Side-chain replacements in a nanobody directed at a MoaD/ThiS family protein

The target was a MoaD/ThiS family protein from Thermogladius: MLEVYIKAYGVLGDYVREGRYTFREGVTVRELVETLVPLEVRRRFSIVVFVNDEPAPESRVVYNGDRVVLLPPSSGG

The starting nanobody, numbered sequentially along its chain, was: QVQLVESGGGSVQAGGSLRLSCAASGNTSSLYIMGWFRQGPGKEREGVASIFKRGGIMYYTDSVKGRFTISQDNAKNTIYLQMNSLKPEDTAMYFCAGRVRRSPDPLDESDYDYWGRGTQVTVSS

Modelled complex:
Amino acid sequence: MLEVYIKAYGVLGDYVREGRYTFREGVTVRELVETLVPLEVRRRFSIVVFVNDEPAPESRVVYNGDRVVLLPPSSGG
Amino acid sequence: QVQLVESGGGSVQAGGSLRLSCAASGNTSSLYIMGWFRQGPGKEREGVASIFKRGGIMYYTDSVKGRFTISQDNAKNTIYLQMNSLKPEDTAMYFCAGRVRRSPDPLDESDYDYWGRGTQVTVSS
């Protein structure tokens, strides 16, 4: 089991609680977003994901101790 | 309609272990998250652990992290709570709960639609 810190910024914070989440090995960024962020939100916003301060593609596997940040598109709010 | 039935409660000495089960029946495919809540003597009900049914992602309250493990068996429509290293402060009525709505806090009881009747856990020193 892995533990990963997740924080969502801007409007995404209304849908994903900041905190530590636990899951099995082999979870990708795509799976994480699809589990935590409702489909209707994913259709409205392009979600940018950073892992350990680096941009991460959807296929990126998340590892124990990773810090995952979900960002909405940078727009004027 | 979903029905939830807890089992596995009982009395144990501090340091002991118990495993709770919650069997779900009815329209269980509608559940987004299932979880465990507890209410101790003189305390408000609090979230303990929850599991996102589809992705298997889990969230724990800090006081049980490392000691309690939530798990699921989707073939049996059942979730479990393995409670190890039990302390007297873990004494509480434990409730299984299920949620169909999506909201940010996986342990906010106000977002849970279905509730079991609870099973008592008593930890003596």
């Amino acid at each position: 089991m892995l533990e990963v810190y997740i924080k969502a910024y801007g409007v995404l914070g209304d849908y994903v609680r900041e905190g530590r989440y636990t899951f099995r090995e082999g979870v990708t960024v795509r799976e994480l977003v699809e589990t935590l962020v409702p489909l209707e939100v994913r259709r409205r916003f392009s979600i940018v994901v950073f892992v350990n301060d680096e941009p991460a593609p959807e296929s990126r596997v998340v590892y124990n101790g990773d810090r995952v940040v979900l960002l909405p598109p940078s727009s004027g709010g | 309609q979903v029905q939830l039935v807890e089992s596995g409660g009982g009395s144990v000495q501090a340091g002991g272990s118990l495993r709770l089960s919650c069997a779900a029946s009815g329209n269980t495919s509608s559940l987004y998250i299932m979880g465990w809540f507890r209410q101790g003597p003189g305390k408000e009900r609090e979230g303990v652990a929850s599991i996102f049914k589809r992705g298997g992602i889990m969230y724990y309250t800090d006081s049980v992290k490392g000691r309690f493990t939530i798990s699921q068996d989707n073939a049996k429509n059942t979730i479990y709570l393995q409670m190890n290293s039990l302390k007297p402060e873990d004494t509480a009525m434990y409730f299984c709960a299920g949620r169909v709505r999506r909201s940010p806090d996986p342990l906010d009881e106000s977002d849970y639609d279905y509730w079991g009747r609870g099973t008592q856990v008593t930890v003596s020193s």

None of these binders was made or assayed; all structures and effects on binding are predictions.

The first variant, I57L/Y59N/P104M, was strongly disfavored by the calculation. In the starting baseline, CDR2 residue I57 lay against target Y21, F23, L32 and T35, Y59 hydrogen-bonded to target R17, and P104 in CDR3 paired with the R17 backbone. The variant could not be placed reliably, so the damage could not be traced to particular contacts.

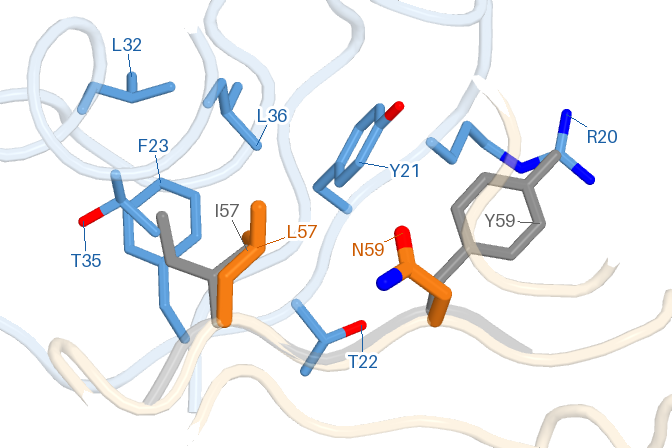
I57L/Y59N laid onto the baseline pose, with old side chains gray, new ones orange, and target residues including Y21, F23 and L32 blue. In every panel, a dashed line is a polar contact in that particular model; a bond that most other predictions lack is treated as absent in the text.

F52Y/S103R was predicted to improve binding and became the baseline. In CDR2, Y52 kept the phenylalanine's contacts with target T35 and L36 and also reached Y21, while binder Y32 gained a hydrogen bond to the L36 backbone. Position 103 in CDR3 only grazed target Y15 before and after, making the tyrosine the likelier, though unproven, contributor.

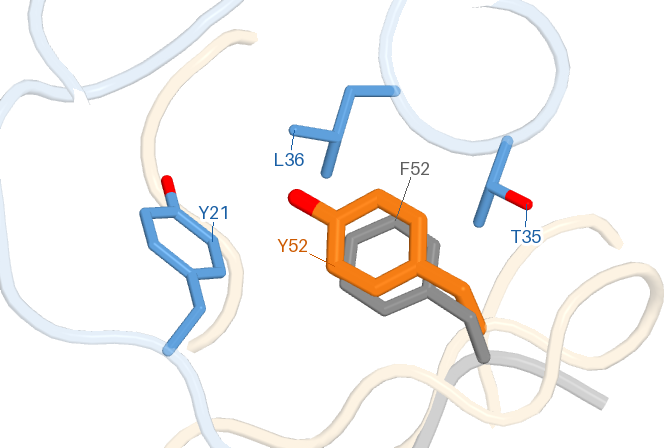
F52Y beside target Y21, T35 and L36.

G55Y/R102W/R103G was more likely to bind, by the model, and was carried forward. Where G55 in CDR2 had hardly reached the target, Y55 rested on its helical residue E31 and hydrogen-bonded to E34. In CDR3, W102 retained the arginine's contact with target P38 and added Y15 and a hydrogen bond to the L36 backbone; G103 made no lasting contact. Both aromatic side chains offer a broad face and a hydrogen-bond donor, which plausibly suited this partly polar surface.

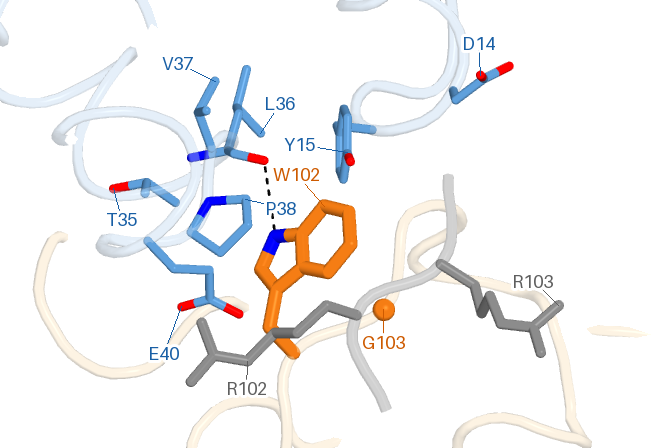
R102W/R103G near target Y15, L36 and P38.

Y32K/L107F was predicted to be strongly deleterious. Y32 in CDR1 had hydrogen-bonded to the target's T35 backbone, and L107 in CDR3 had only brushed target R17. No dependable complex emerged to show the cause.

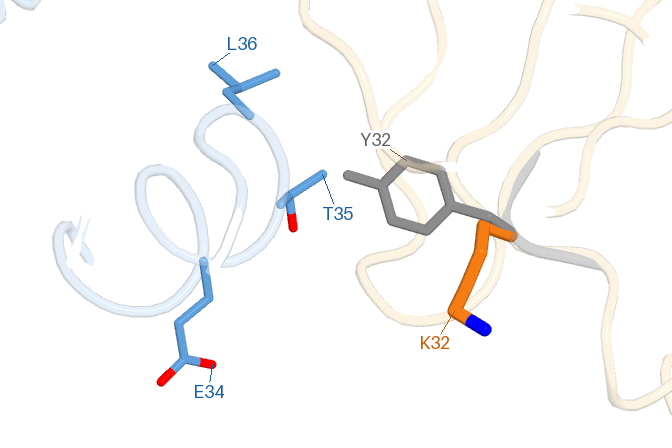
Y32K laid onto the baseline pose near target E34, T35 and L36.

Y32F/R54L was predicted to be neutral, and the baseline was retained. Removing the hydroxyl eliminated the hydrogen bond to target T35, and L54 in CDR2 lost the arginine's marginal contact with target E34. Both interactions therefore seemed dispensable, unless the replacements offset each other.

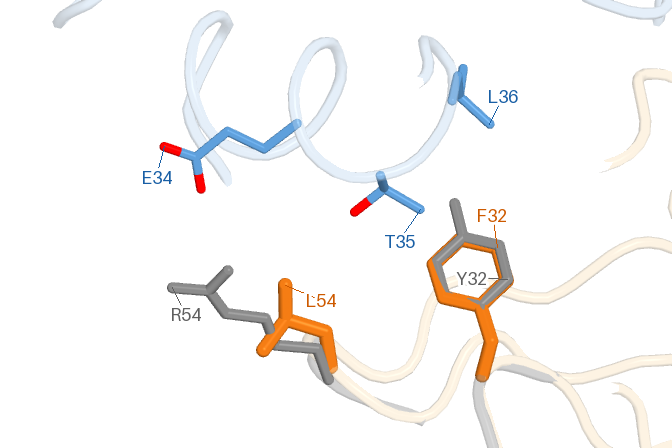
Y32F/R54L beside target E34, T35 and L36.

The double reversion Y55G/W102R was predicted to impair binding. Position 55 lost target E31 and E34, while R102 kept target P38 but lost Y15 and the hydrogen bond to L36. Since G103 remained, this comparison supported the value of the aromatic pair without separating its members.

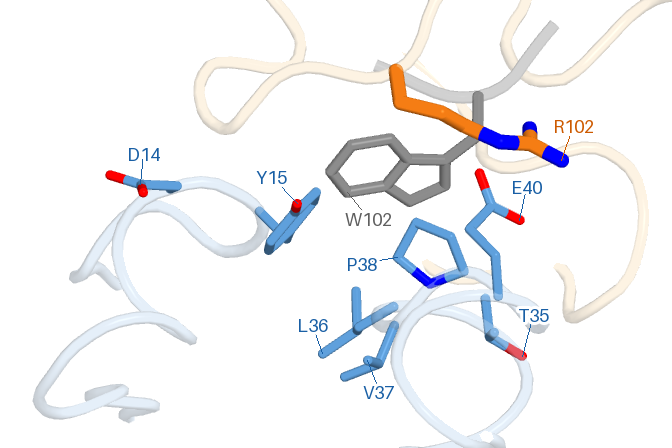
W102R near target Y15, L36 and P38.

The calculation strongly disfavored M58T/D105L. M58 in CDR2 had touched target M1 and T22 and paired with the T22 backbone, and D105 in CDR3 had formed a salt bridge with target R17. Leucine cannot supply that charge, a possible explanation, although the variant's placement was uncertain.

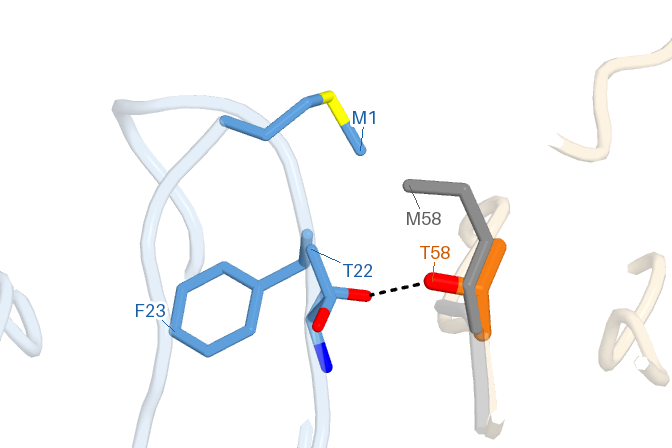
M58T beside target M1, T22 and F23.

Y52S/W102I was much less likely to bind, by the model. The baseline's two rings had covered target T35, L36, Y15 and P38 between them. Smaller side chains may have left this surface poorly covered, but there was no reliable pose to confirm it.

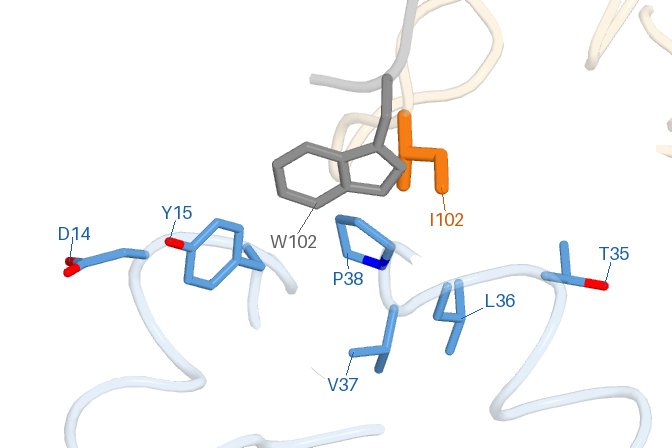
W102I near target Y15, L36 and P38.

Y52W/P104I was predicted to impair binding severely. W52 added contact with target Y21 and a hydrogen bond to the T35 backbone. I104 touched target D14 through R17, but lacked the backbone hydrogen bond that proline had made with R17. Proline's ring may have held CDR3 in shape for that bond, or tryptophan may have been too bulky; the added contacts did not compensate.

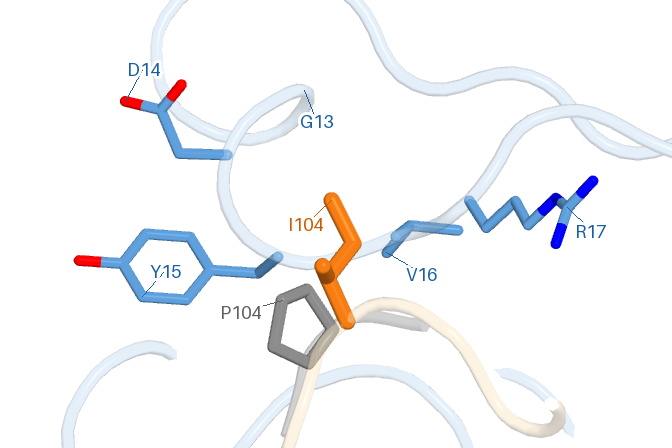
P104I alongside target D14, Y15, V16 and R17.

I33L/K53T was predicted to be beneficial and entered the baseline. Neither position 33 in CDR1 nor 53 in CDR2 consistently touched the target before or after, and binder W102 lost its hydrogen bond to target L36. The contacts did not explain the gain; an indirect effect on loop shape was one possibility.

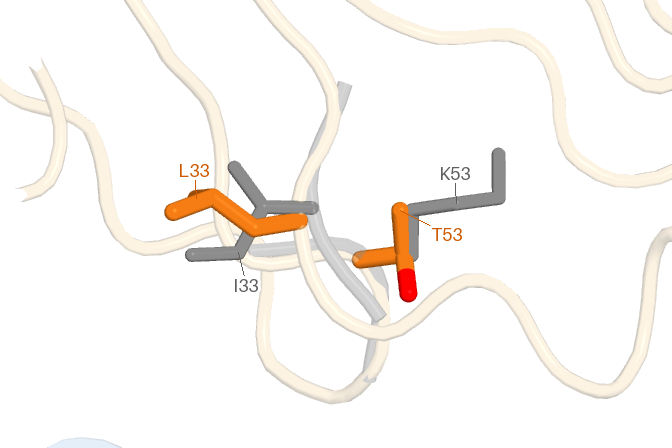
I33L/K53T, with no target residue close enough to be drawn.

I57M/M58Q was strongly disfavored by the calculation. M57 reached target L36 but gave up L32, and Q58 preserved the backbone bond to target T22 while losing M1. Branched isoleucine may have fitted between the target's strand and helix better than flexible methionine, and polar glutamine may have been a poorer partner for M1.

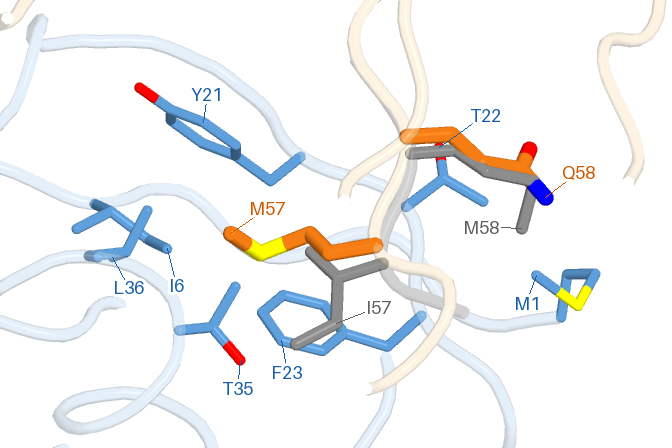
I57M/M58Q near target M1, Y21, T22, F23 and L36.

With G56F/D105Y, the nanobody was far less likely to bind, by the model. F56 in CDR2, like glycine, scarcely met target T22 and F23. Y105 still lay against target R17 but could not form the salt bridge, and binder Y59 lost packing against target R17 and G19. An aromatic ring appeared to be a poor substitute for the charge, although removing glycine could also have strained CDR2.

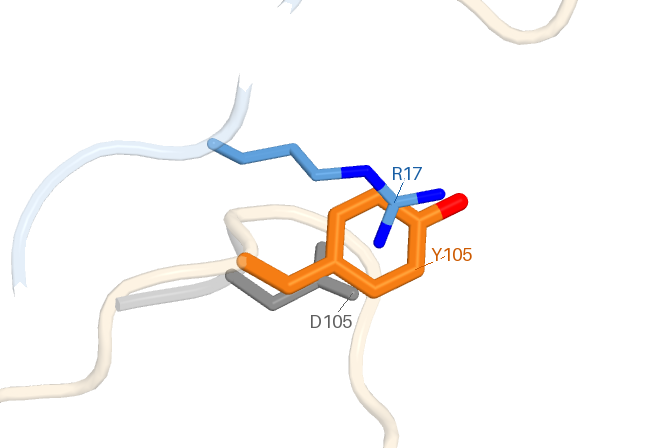
D105Y beside target R17.

Y55N/I57M was predicted to be highly deleterious. It removed the ring that met target E31 and E34 and again altered the side chain that reached target L32. The new contacts could not be established, but suspicion fell partly on M57, which had also appeared in an earlier disfavored variant.

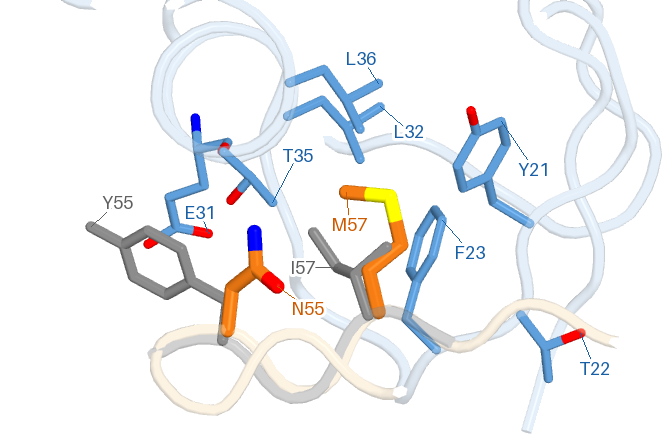
Y55N/I57M laid onto the baseline pose near target F23, E31 and L32.

The calculation heavily disfavored W102H/D105K. The smaller H102 kept target P38 but lost L36, and K105 made no lasting target contact. Exchanging the acidic partner of target R17 for a positive side chain abolished the salt bridge and probably contributed to the decline. A new salt bridge between binder R54 and target E34 did not rescue the variant.

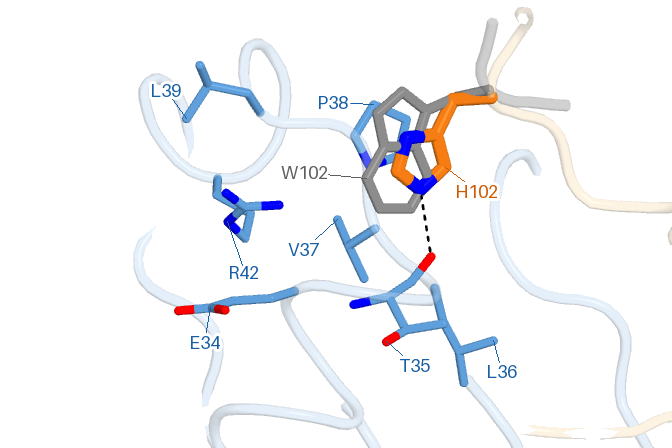
W102H near target L36 and P38.

I57L/P104Y/D105W was predicted to impair binding greatly. L57 exchanged target Y21 for V27 and L36. Y104 spread across target D14 through R17 and W105 leaned on R17, but the backbone hydrogen bond and salt bridge to that arginine both disappeared, as did its contact with binder P106. Larger side chains again seemed unable to replace specific polar interactions.

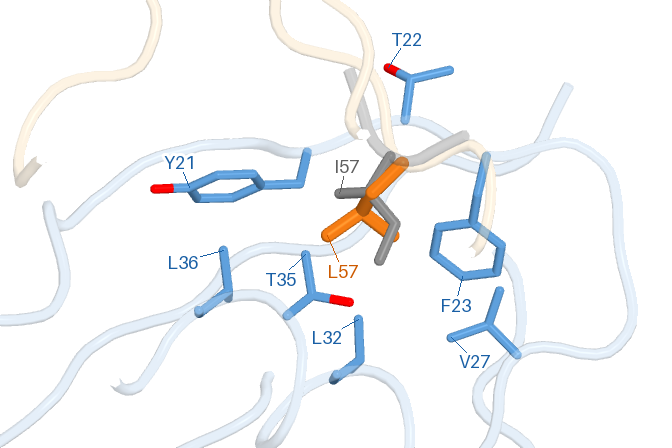
I57L among target Y21, F23, V27, L32 and L36.

I57D/M58W was much less likely to bind, by the model. No trustworthy pose was obtained. In the baseline arrangement, D57 would have pressed a charge against target Y21, F23 and L32, probably at a high cost in lost hydration, while W58 would have added bulk beside target M1 and T22.

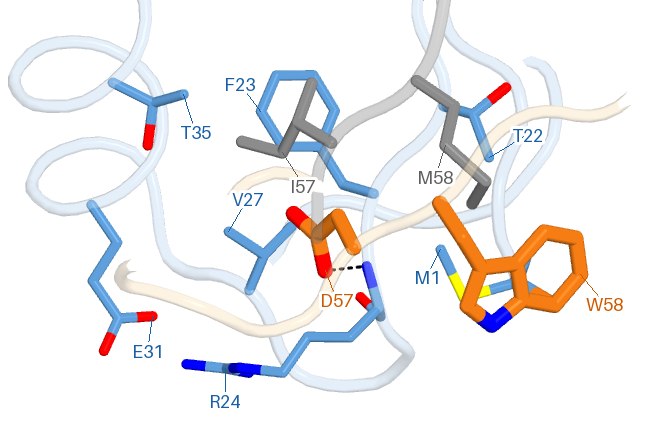
I57D/M58W near target M1, T22, F23 and T35.

L33I/Y55L/W102P was disfavored by the calculation. Position 33 remained out of contact. L55 touched target E31 and T35 but could not hydrogen-bond to E34, and P102 retained target P38 without L36. The result was consistent with a preference for the larger aromatic pair, although the reversion at 33 may also have mattered.

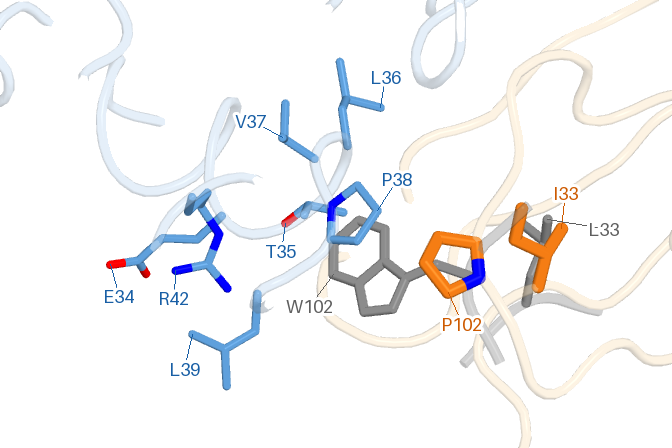
L33I/W102P, with target residues including L36 and P38.

M58Y/G103Y was predicted to be strongly deleterious. The variant had no reliable placement, leaving the cause open. Tyrosine may have fitted poorly where methionine met target M1 and T22, or restricted CDR3 where glycine had made no steady contact.

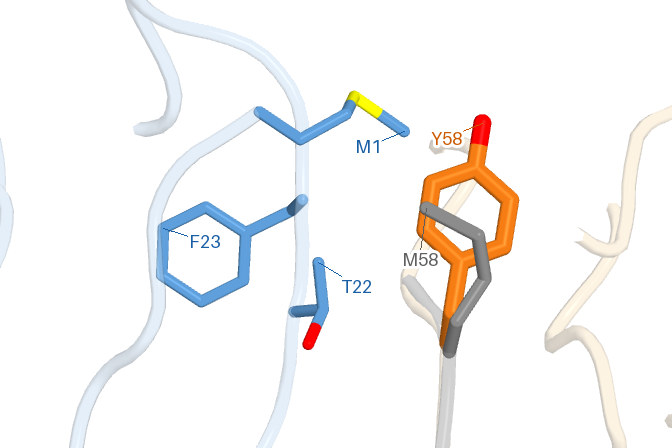
M58Y beside target M1, T22 and F23.

The best design carried I33L/F52Y/K53T/G55Y/R102W/S103G. It had a confidently modelled interface and was predicted to be far more likely to bind than the starting nanobody.

Its sequence was: QVQLVESGGGSVQAGGSLRLSCAASGNTSSLYLMGWFRQGPGKEREGVASIYTRYGIMYYTDSVKGRFTISQDNAKNTIYLQMNSLKPEDTAMYFCAGRVRWGPDPLDESDYDYWGRGTQVTVSS

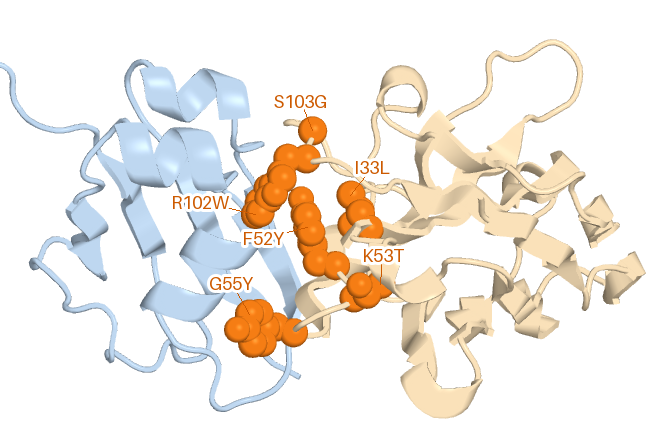
The final complex, with the target pale blue, the binder pale orange and side chains that differ from the start as orange spheres.

Overall, the predictions favored an interface carried by CDR2 and CDR3. In CDR2, they favored tyrosine at 52 against target T35 and L36, tyrosine at 55 against E31 and E34, and isoleucine at 57 in the hydrophobic patch around Y21, F23 and L32. Binder M58 paired with the target strand at T22 while reaching M1. In CDR3, they favored tryptophan at 102 over target L36 and P38. Target R17 was held by binder Y59, P104, D105 and P106, suggesting a need for a hydrogen-bonding ring, a rigid backbone and a negative charge. Away from the contact surface, binder L33 and T53 were favored as a pair.

The calculation disfavored variants that removed the charge at 105 or the proline at 104, replaced I57 or M58, or shrank the aromatic residues at 55 and 102, even when new contacts appeared. Because every variant combined replacements, each single-position preference remained an inference.